# Designing an antibody against Imm1: a walk through one binding site

The target is immunity protein Imm1 from *Methylobacterium aquaticum*. The site poses a mixed chemical problem. Its strands present greasy side chains (V25, V33, L35, L49, L77, F80) among polar ones (Q23, N47, Q76), and acidic D27 and D53 lie nearby. A binder must cover the greasy surface without leaving the polar and charged groups unsatisfied.

Structures and outcomes alike are computed: a model's judgement of the interface, not a laboratory assay, decides each verdict. Whether any design really binds is unknown.

Target sequence: MPAPDADTARAALRSLDGAQISQLVADDEQGHVLLIGGGNEGRFVVNYLVNDDEHGFHVVNPDGTPEDVAVVTGGQLGSFRGDMVVGERLAVDALVHFIATGQRCGTLTWEQEF

Starting antibody, heavy and light variable domains: VH: QVQLQQSGAELVRPGTSVKISCKASGYRLRFNALGWVKQRPGHGLEWIGDINAFLRSINYNEKFKGKATLTADTSSSTAYMQLSSLTSEDSAVYFCATQLDGEYYWGQGTTLTVSS VL: DIQMTQSSSSFSVSLGDRTTITCKASEDVKKRLAWFQQKPGNAPRLLISGASNLATGVPSRFSGSGSGKDYTLSITSLQTEDVATYYCQQMATYQKTFGGGTKLEIK

Predicted starting complex, target first:
């Protein structure tokens, strides 16, 4: 399949309302998973999982607030480090790159969580 | 097709514990919160708590802290609720439920009877 | 803890009529509110999410409205299969509180 353009990825992420629809899951055939939660007020948490979820990474926003931020993901209100909460642009970059390659977007900063 | 299949009815003695299961299919349990609800005969619905296995996050209704313990086994796609120190007030139907893509799915219910 | 109050525990309504069921929250729940239908012996069924979004497969005679603390479920052209108990639930906080329920009966 051809990779989606940024407009298509942006539309998919804008369907997340951080309430009734609070999570997008993308998979590839190699067992890689990109998980994007949130959507309310343009706030997202982006996770990348490999090897049957044995290793997990999340996007870090160096401009994030020092305070924890509440974000609804997977139907549950959660508390996240402020630097784990990203805006739409970074979430779109992660999604477009993942659909094209199955990999983490190299222009983003990732932190291994487990 | 999203489905939540609960374990069967339980008849137990006061003071014991019981563990009710909820097997999820048609979606990934580890990425969506799964909640539990109590309904006593002639009473309304009472939210017990929910668990999000990916976030390792469990939220409880204060009334059920110490009574209910929520766990999940994502490898078997099964959530569990253990109820401890059972009394006749715990006799009820218990439901599991999950919200996915703007929809809400419920298990069929598990009837718990605590004999006096 | 947000308390959810449904104004009536039961209604009697004639077939074909319009009825409304109300739900009042003790605090602003920001439209994070769902309506469920439950018939005896069955699990609840989602009717409305996000205060006004009709769930898949639910007849269009059902609708939801409201904001802030005050929410309404409307049923137009009441039918026999609508005999049930109706619950609201707020999901704006970690404590996802239900209303006490409203039983709908046919005259």
């Amino acid at each position: 399949m051809p990779a989606p353009d940024a407009d298509t990825a942006r539309a998919a992420l804008r369907s997340l309302d951080g309430a009734q629809i609070s999570q997008l899951v993308a998979d590839d055939e190699q067992g890689h998973v990109l998980l994007i939660g949130g959507g309310n007020e343009g706030r997202f948490v982006v996770n990348y999982l490999v090897n049957d979820d044995e290793h997990g990474f999340h996007v870090v926003n160096p401009d994030g607030t020092p305070e924890d931020v509440a974000v609804v993901t997977g139907g549950q209100l959660g508390s996240f480090r402020g630097d784990m909460v990203v805006g739409e642009r970074l979430a779109v970059d992660a999604l477009v790159h993942f659909i094209a390659t199955g990999q983490r977007c190299g222009t983003l900063t990732w932190e291994q969580e487990f | 097709q999203v489905q939540l299949q609960q374990s069967g009815a339980e008849l137990v003695r006061p003071g014991t514990s019981v563990k009710i299961s909820c097997k999820a299919s048609g979606y990934r349990l580890r990425f969506n919160a799964l909640g539990w609800v109590k309904q006593r005969p002639g009473h309304g619905l009472e939210w017990i708590g929910d668990i999000n296995a990916f976030l390792r996050s469990i939220n409880y209704n204060e009334k059920f802290k110490g009574k209910a313990t929520l766990t999940a086994d994502t490898s078997s796609s099964t959530a569990y609720m253990q109820l401890s120190s059972l009394t006749s007030e715990d006799s009820a139907v218990y439901f599991c439920a999950t919200q996915l893509d703007g929809e809400y799915y419920w298990g069929q219910g598990t009837t718990l009877t605590v004999s006096s | 803890d947000i308390q959810m109050t449904q104004s009536s525990s039961s209604f009697s309504v004639s077939l074909g009529d319009r009825t409304t069921i109300t739900c009042k929250a003790s605090e602003d729940v920001k439209k994070r509110l769902a309506w469920f239908q439950q018939k005896p012996g069955n699990a609840p069924r989602l009717l409305i999410s996000g205060a006004s979004n009709l769930a898949t497969g639910v007849p269009s005679r059902f609708s939801g409205s409201g904001s802030g603390k005050d929410y309404t479920l409307s049923i137009t052209s009441l039918q026999t299969e609508d005999v049930a108990t109706y619950y609201c639930q707020q999901m704006a906080t970690y404590q996802k509180t239900f209303g006490g329920g409203t039983k709908l009966e046919i005259k």

Residues are numbered sequentially along each chain. Each design below is made from the best design so far and compared with it.

## Heavy-chain S57N

This CDR-H2 mutation is predicted to weaken binding, so S57 stays. In the starting design, heavy-chain S57 hydrogen-bonds to target Q76 through both its backbone and its side chain. With N57 the model gives no trustworthy placement, so there are no new contacts to read. Asparagine swaps a small hydroxyl for a bulkier amide, which may suit this spot less well.

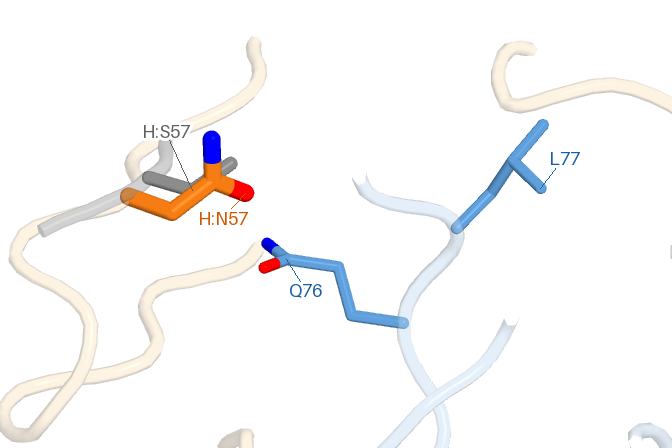
Heavy-chain S57N near target Q76 and L77, with the old side chain gray, the new one orange and the target's residues blue. Only one of the repeated predictions is pictured each time, with dashes for its possible hydrogen bonds; the discussion ignores those that don't recur across predictions.

## Heavy-chain R28D + R56S + S57T

This trio spans CDR-H1 and CDR-H2, and it underperforms by a wide margin in silico. The starting design is kept. There, heavy-chain R28 forms a salt bridge with target D27, R56 only grazes F114, and S57 bonds to Q76. The variant's placement is again too uncertain to interpret. R28D puts a negative charge where a positive one faced an acid, so repulsion is a plausible contributor, but the three mutations are not separated here.

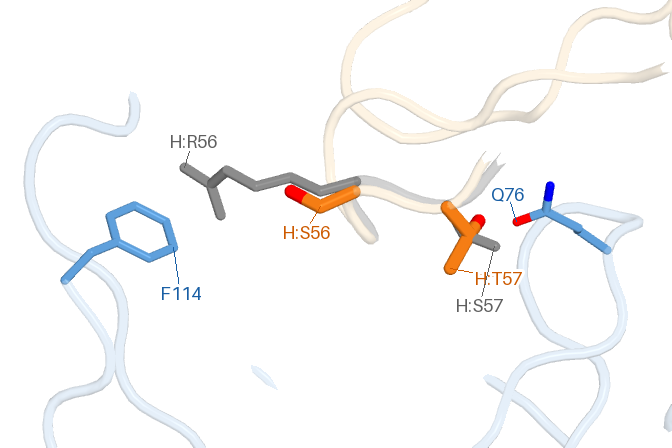
Heavy-chain S57T and R56S near target Q76 and F114.

## Heavy-chain N52L

This single CDR-H2 mutation is predicted to strengthen binding greatly, and L52 is carried forward. N52 rests against target Q76; L52 keeps that contact and adds T73. Elsewhere, the side chains of heavy-chain R56, heavy-chain N59 and light-chain R32 gain hydrogen bonds to the backbones of D53, L77 and G18, while heavy-chain F31 loses its contact with L49. A likely reason for the gain is that leucine fills this spot without an amide that had no hydrogen bond in the model.

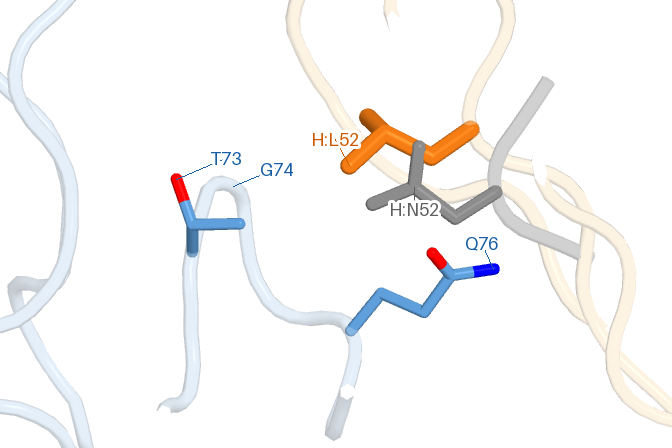
Heavy-chain N52L near target T73, G74 and Q76.

## Heavy-chain L55Y + light-chain M91Y + light-chain Y94K

Together, these CDR-H2 and CDR-L3 mutations are predicted to be neutral, and none is kept. Heavy-chain Y55 still covers target F80 and adds a hydrogen bond to N47. Light-chain Y91 reaches Q20, which M91 did not, while K94 keeps L77 and G78 but gives up S79. Heavy-chain R56 loses its contacts with D53 and F114. Gains and losses may offset each other.

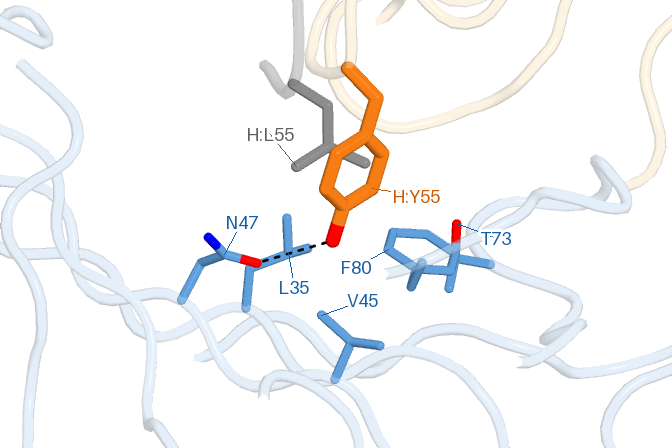
Heavy-chain L55Y near target L35, V45, N47, T73 and F80.

## Heavy-chain S57T

On its own, this mutation is predicted to be neutral, and S57 stays. T57 keeps both hydrogen bonds to target Q76, as expected of a residue that retains the hydroxyl. The one loss is the bond from the heavy-chain R56 side chain to the D53 backbone. This makes S57T an unlikely main cause of the earlier trio's poor showing, though the background has since changed.

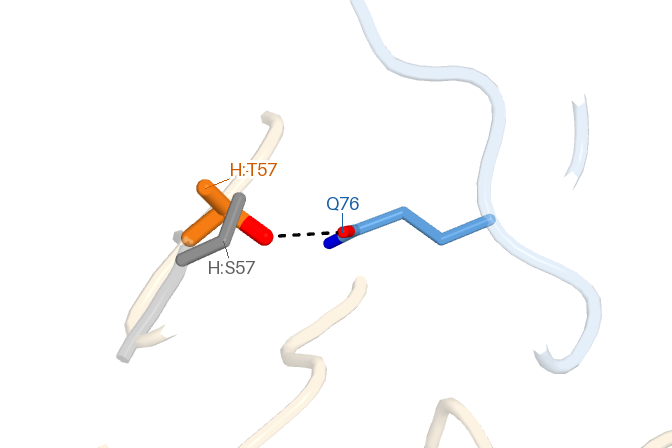
Heavy-chain S57T near target Q76.

## Heavy-chain R30K + heavy-chain L55Y + light-chain Y94K

This combination is predicted to be beneficial, and all three mutations are carried forward. In CDR-H1, K30 keeps the salt bridge to target D53 with less side-chain contact. Y55 again bonds to N47 and covers F80, a good match for a side chain both aromatic and polar. Light-chain K94 retains only L77. Two of these mutations were neutral alongside light-chain M91Y, so either R30K helps or M91Y hurt; the designs cannot say which.

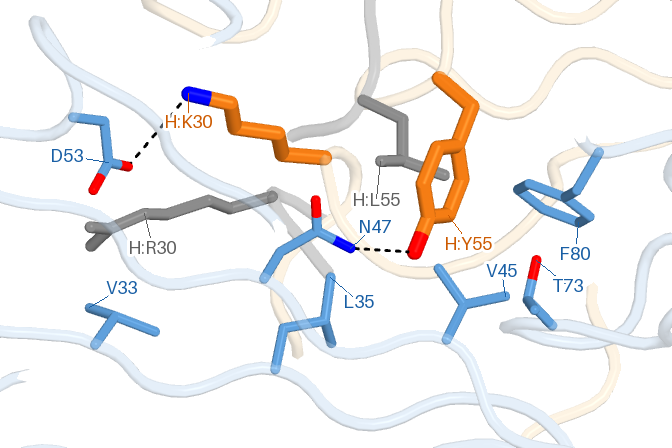
Heavy-chain L55Y and R30K near target V33, L35, V45, N47, D53, T73 and F80.

## Heavy-chain L34V + light-chain K94M

This pair is predicted to make no real difference, and neither mutation is kept. Heavy-chain residue 34, in CDR-H1, has no steady target contact before or after. Light-chain M94 holds L77 and adds G78. The K30 salt bridge to D53 disappears and N59 loses its contact with Q76, while Y55 now rests against N47. Light-chain position 94 appears tolerant, perhaps because any long side chain can cover L77.

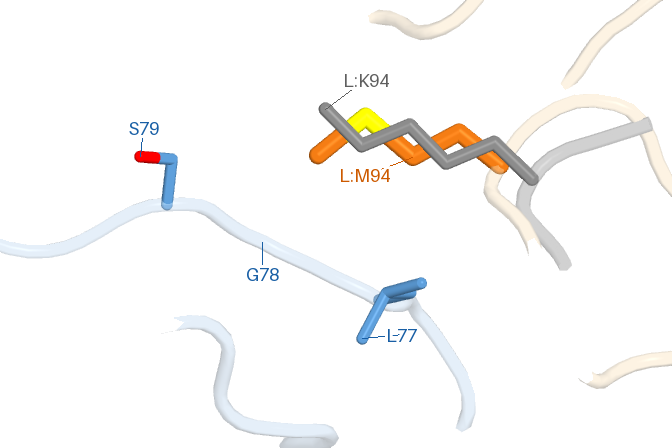
Light-chain K94M near target L77, G78 and S79.

## Heavy-chain F54L

Shortening this CDR-H2 side chain is predicted to be neutral, so F54 stays. F54 covers target L35, N47, L49 and F114; L54 keeps only L35 and L49. Those two greasy contacts may be what matters most here, and either hydrophobic side chain supplies them.

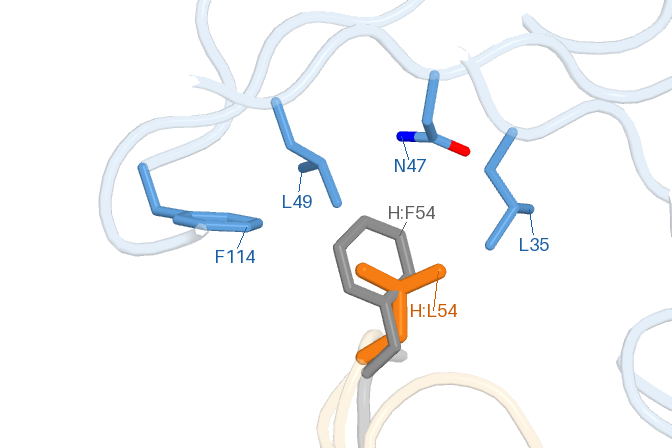
Heavy-chain F54L near target L35, N47, L49 and F114.

## Heavy-chain N32H + A33D

These neighboring CDR-H1 mutations are predicted to weaken binding, and neither is kept. N32 hydrogen-bonds to target Q23; H32 touches Q23 without that bond. D33 keeps the backbone-to-backbone bond with G74 and even gains a hydrogen bond to Q76, yet the design still scores below its parent. Burying a new negative charge may cost more than the added bond returns. The loss of both N59 contacts, with Q76 and the L77 backbone, may also matter.

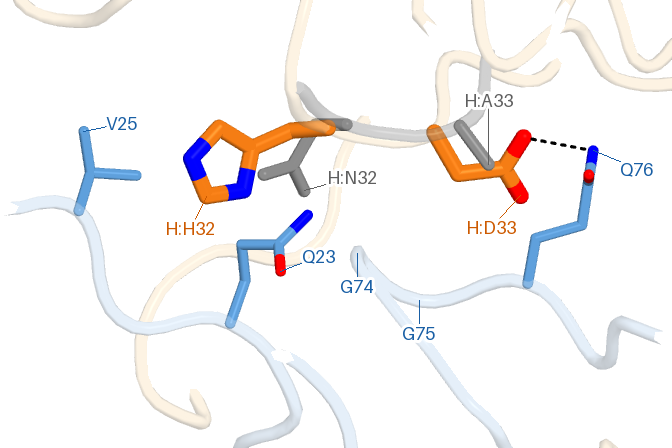
Heavy-chain A33D and N32H near target Q23, V25, G74, G75 and Q76.

## Heavy-chain N59D + heavy-chain D101P + light-chain K96R

This trio is predicted to be strongly deleterious, and the best design so far is unchanged. In CDR-H2, N59 touches target Q76 and its side chain bonds to the L77 backbone; D59 loses the bond and nearly all contact. In CDR-H3, P101 gains contact with I21. In CDR-L3, R96 preserves the side-chain bond to the G75 backbone. The visible loss is at position 59, where a charge replaces a neutral amide, but the mutations were never tested apart.

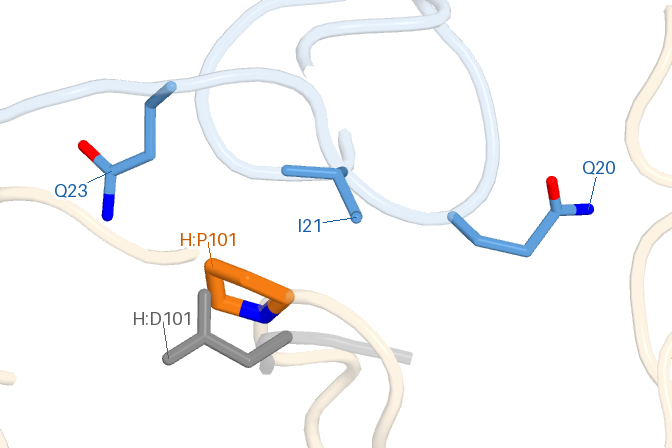
Heavy-chain D101P near target Q20, I21 and Q23.

## Heavy-chain A33M + light-chain G50Y

This pair is predicted to be neutral despite a larger contact surface, and it is set aside. M33 keeps A33's bond with G74 and its contact with Q76, adding G75. Light-chain Y50, in CDR-L2, now covers A19 and Q20. The contacts do not explain why these additions bring no advantage.

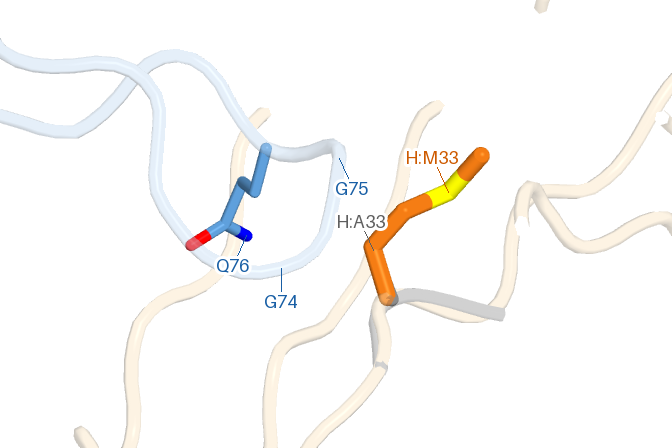
Heavy-chain A33M near target G74, G75 and Q76.

## Heavy-chain N32F + L34V

This CDR-H1 pair is predicted to strengthen binding, and both mutations are carried forward. F32 gives up N32's hydrogen bond to target Q23 but spreads over Q23, V25 and G74. V34, like L34, makes no steady contact. The K30 salt bridge to D53 is lost. Since L34V was neutral in an earlier pair, the broad aromatic surface of F32 is the likelier source of the gain.

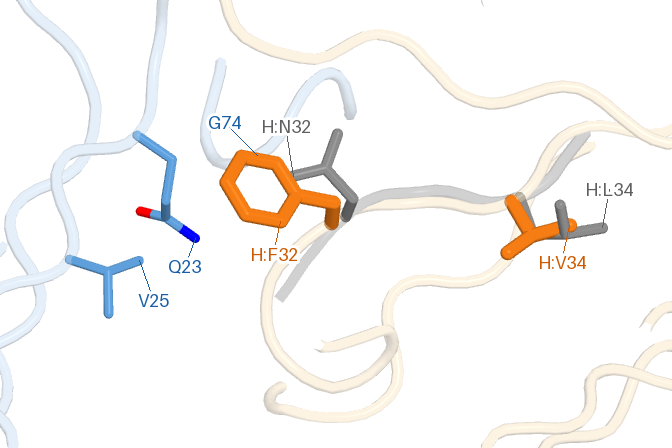
Heavy-chain N32F and L34V near target Q23, V25 and G74.

## Heavy-chain F32L + D50G + Y55N

This trio falls far behind in silico, and none of it is kept. L32 loses most of F32's contact, G50 loses D50's hydrogen bond to target Q76, and N55 loses Y55's bond to N47 and its cover over F80. The whole pose shifts, breaking the A33 bond with G74 and the S57 backbone bond with Q76. Removing three anchoring side chains at once probably loosens the interface, but no single one can be blamed.

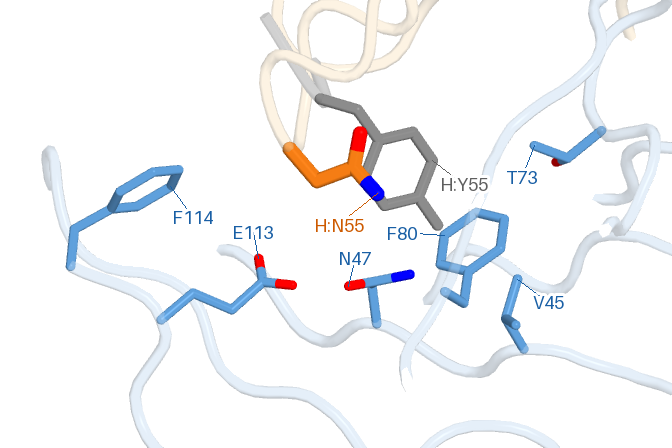
Heavy-chain Y55N near target V45, N47, T73, F80, E113 and F114.

## Heavy-chain K30T + F31I + Q99H

These mutations in CDR-H1 and CDR-H3 are predicted to weaken binding severely, and the parent is retained. T30 touches target D53, and H99 still covers Q20. I31 keeps its backbone bond to Q23 and its contacts with V25 and L35 but loses V33. Losing aromatic surface at position 31 may contribute, though the modest contact changes do not fully explain so large a drop.

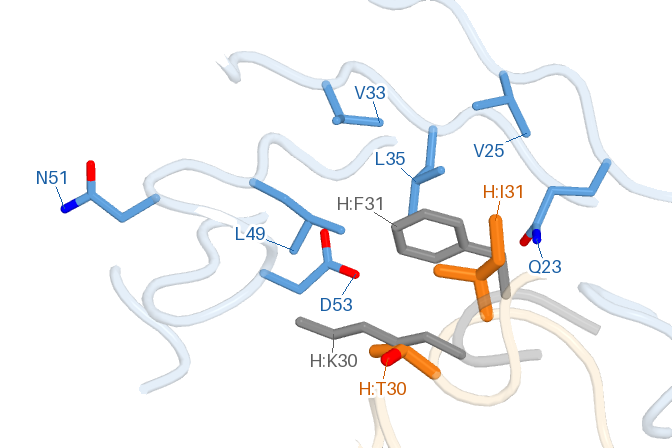
Heavy-chain F31I and K30T near target Q23, V25, V33, L35, L49, N51 and D53.

## Heavy-chain F31L + light-chain S49A

This pair is predicted to be deleterious, and neither mutation is kept. L31 behaves much like I31: the backbone bond to target Q23 and the contacts with V25 and L35 survive, while V33 is lost. Light-chain A49, in the framework, still touches Q20. The smaller, non-aromatic side chain at 31 is the likelier weakness, but it was not tested alone.

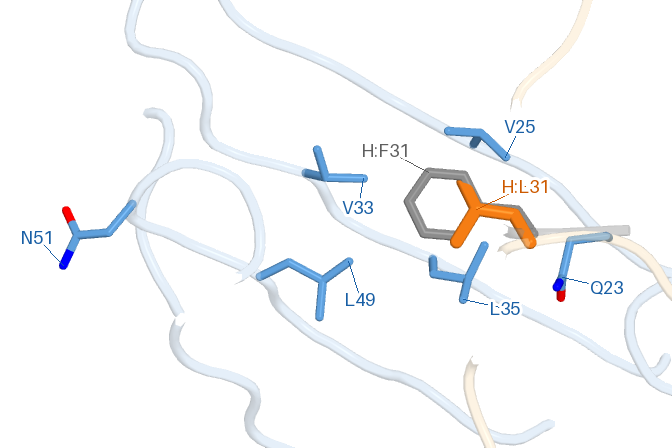
Heavy-chain F31L near target Q23, V25, V33, L35, L49 and N51.

## The best design

The overall best design carries heavy-chain R30K, N32F, L34V, N52L and L55Y, plus light-chain Y94K. It is predicted to bind far better than the starting antibody.

Final antibody, heavy and light variable domains: VH: QVQLQQSGAELVRPGTSVKISCKASGYRLKFFAVGWVKQRPGHGLEWIGDILAFYRSINYNEKFKGKATLTADTSSSTAYMQLSSLTSEDSAVYFCATQLDGEYYWGQGTTLTVSS VL: DIQMTQSSSSFSVSLGDRTTITCKASEDVKKRLAWFQQKPGNAPRLLISGASNLATGVPSRFSGSGSGKDYTLSITSLQTEDVATYYCQQMATKQKTFGGGTKLEIK

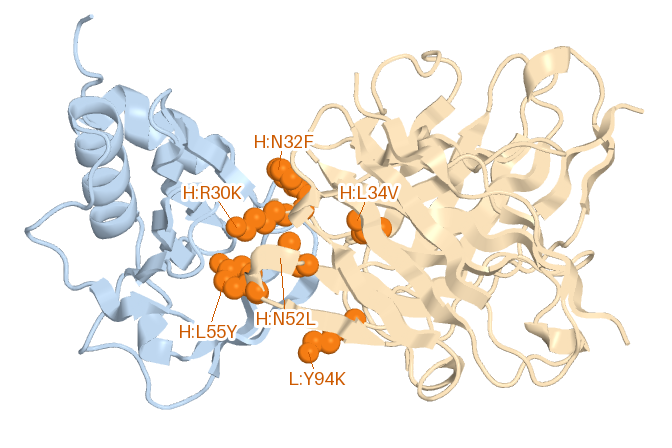
The whole final complex, with the target pale blue, the binder pale orange and the side chains that differ from the start shown as orange spheres.

## What this target wants from a binder

The predictions favor a heavy-chain-led interface. Leucine at 52 has the clearest support, since it was tested alone. Phenylalanine at 31 and 32 covers the greasy strands around V25, and smaller replacements appeared only in losing designs, always with companions. Position 54 needs a hydrophobic side chain, but leucine serves as well as phenylalanine. Tyrosine at 55 suits N47 and F80 together.

Around Q76, the predictions favor a small hydroxyl residue at 57, serine or threonine rather than asparagine. They also favor keeping D50 and N59, though the evidence there comes from combined mutations. Arginine at 28 matches acidic D27. A positive charge at 30 can reach D53, but that salt bridge is absent from the final model, so its value is unsettled. Light-chain position 94 is flexible, provided it covers L77.

What to avoid, with the same doubt about combinations, is an acid at 28, 33 or 59, or stripping several anchors at once. Extra contacts alone are no guarantee of a better prediction.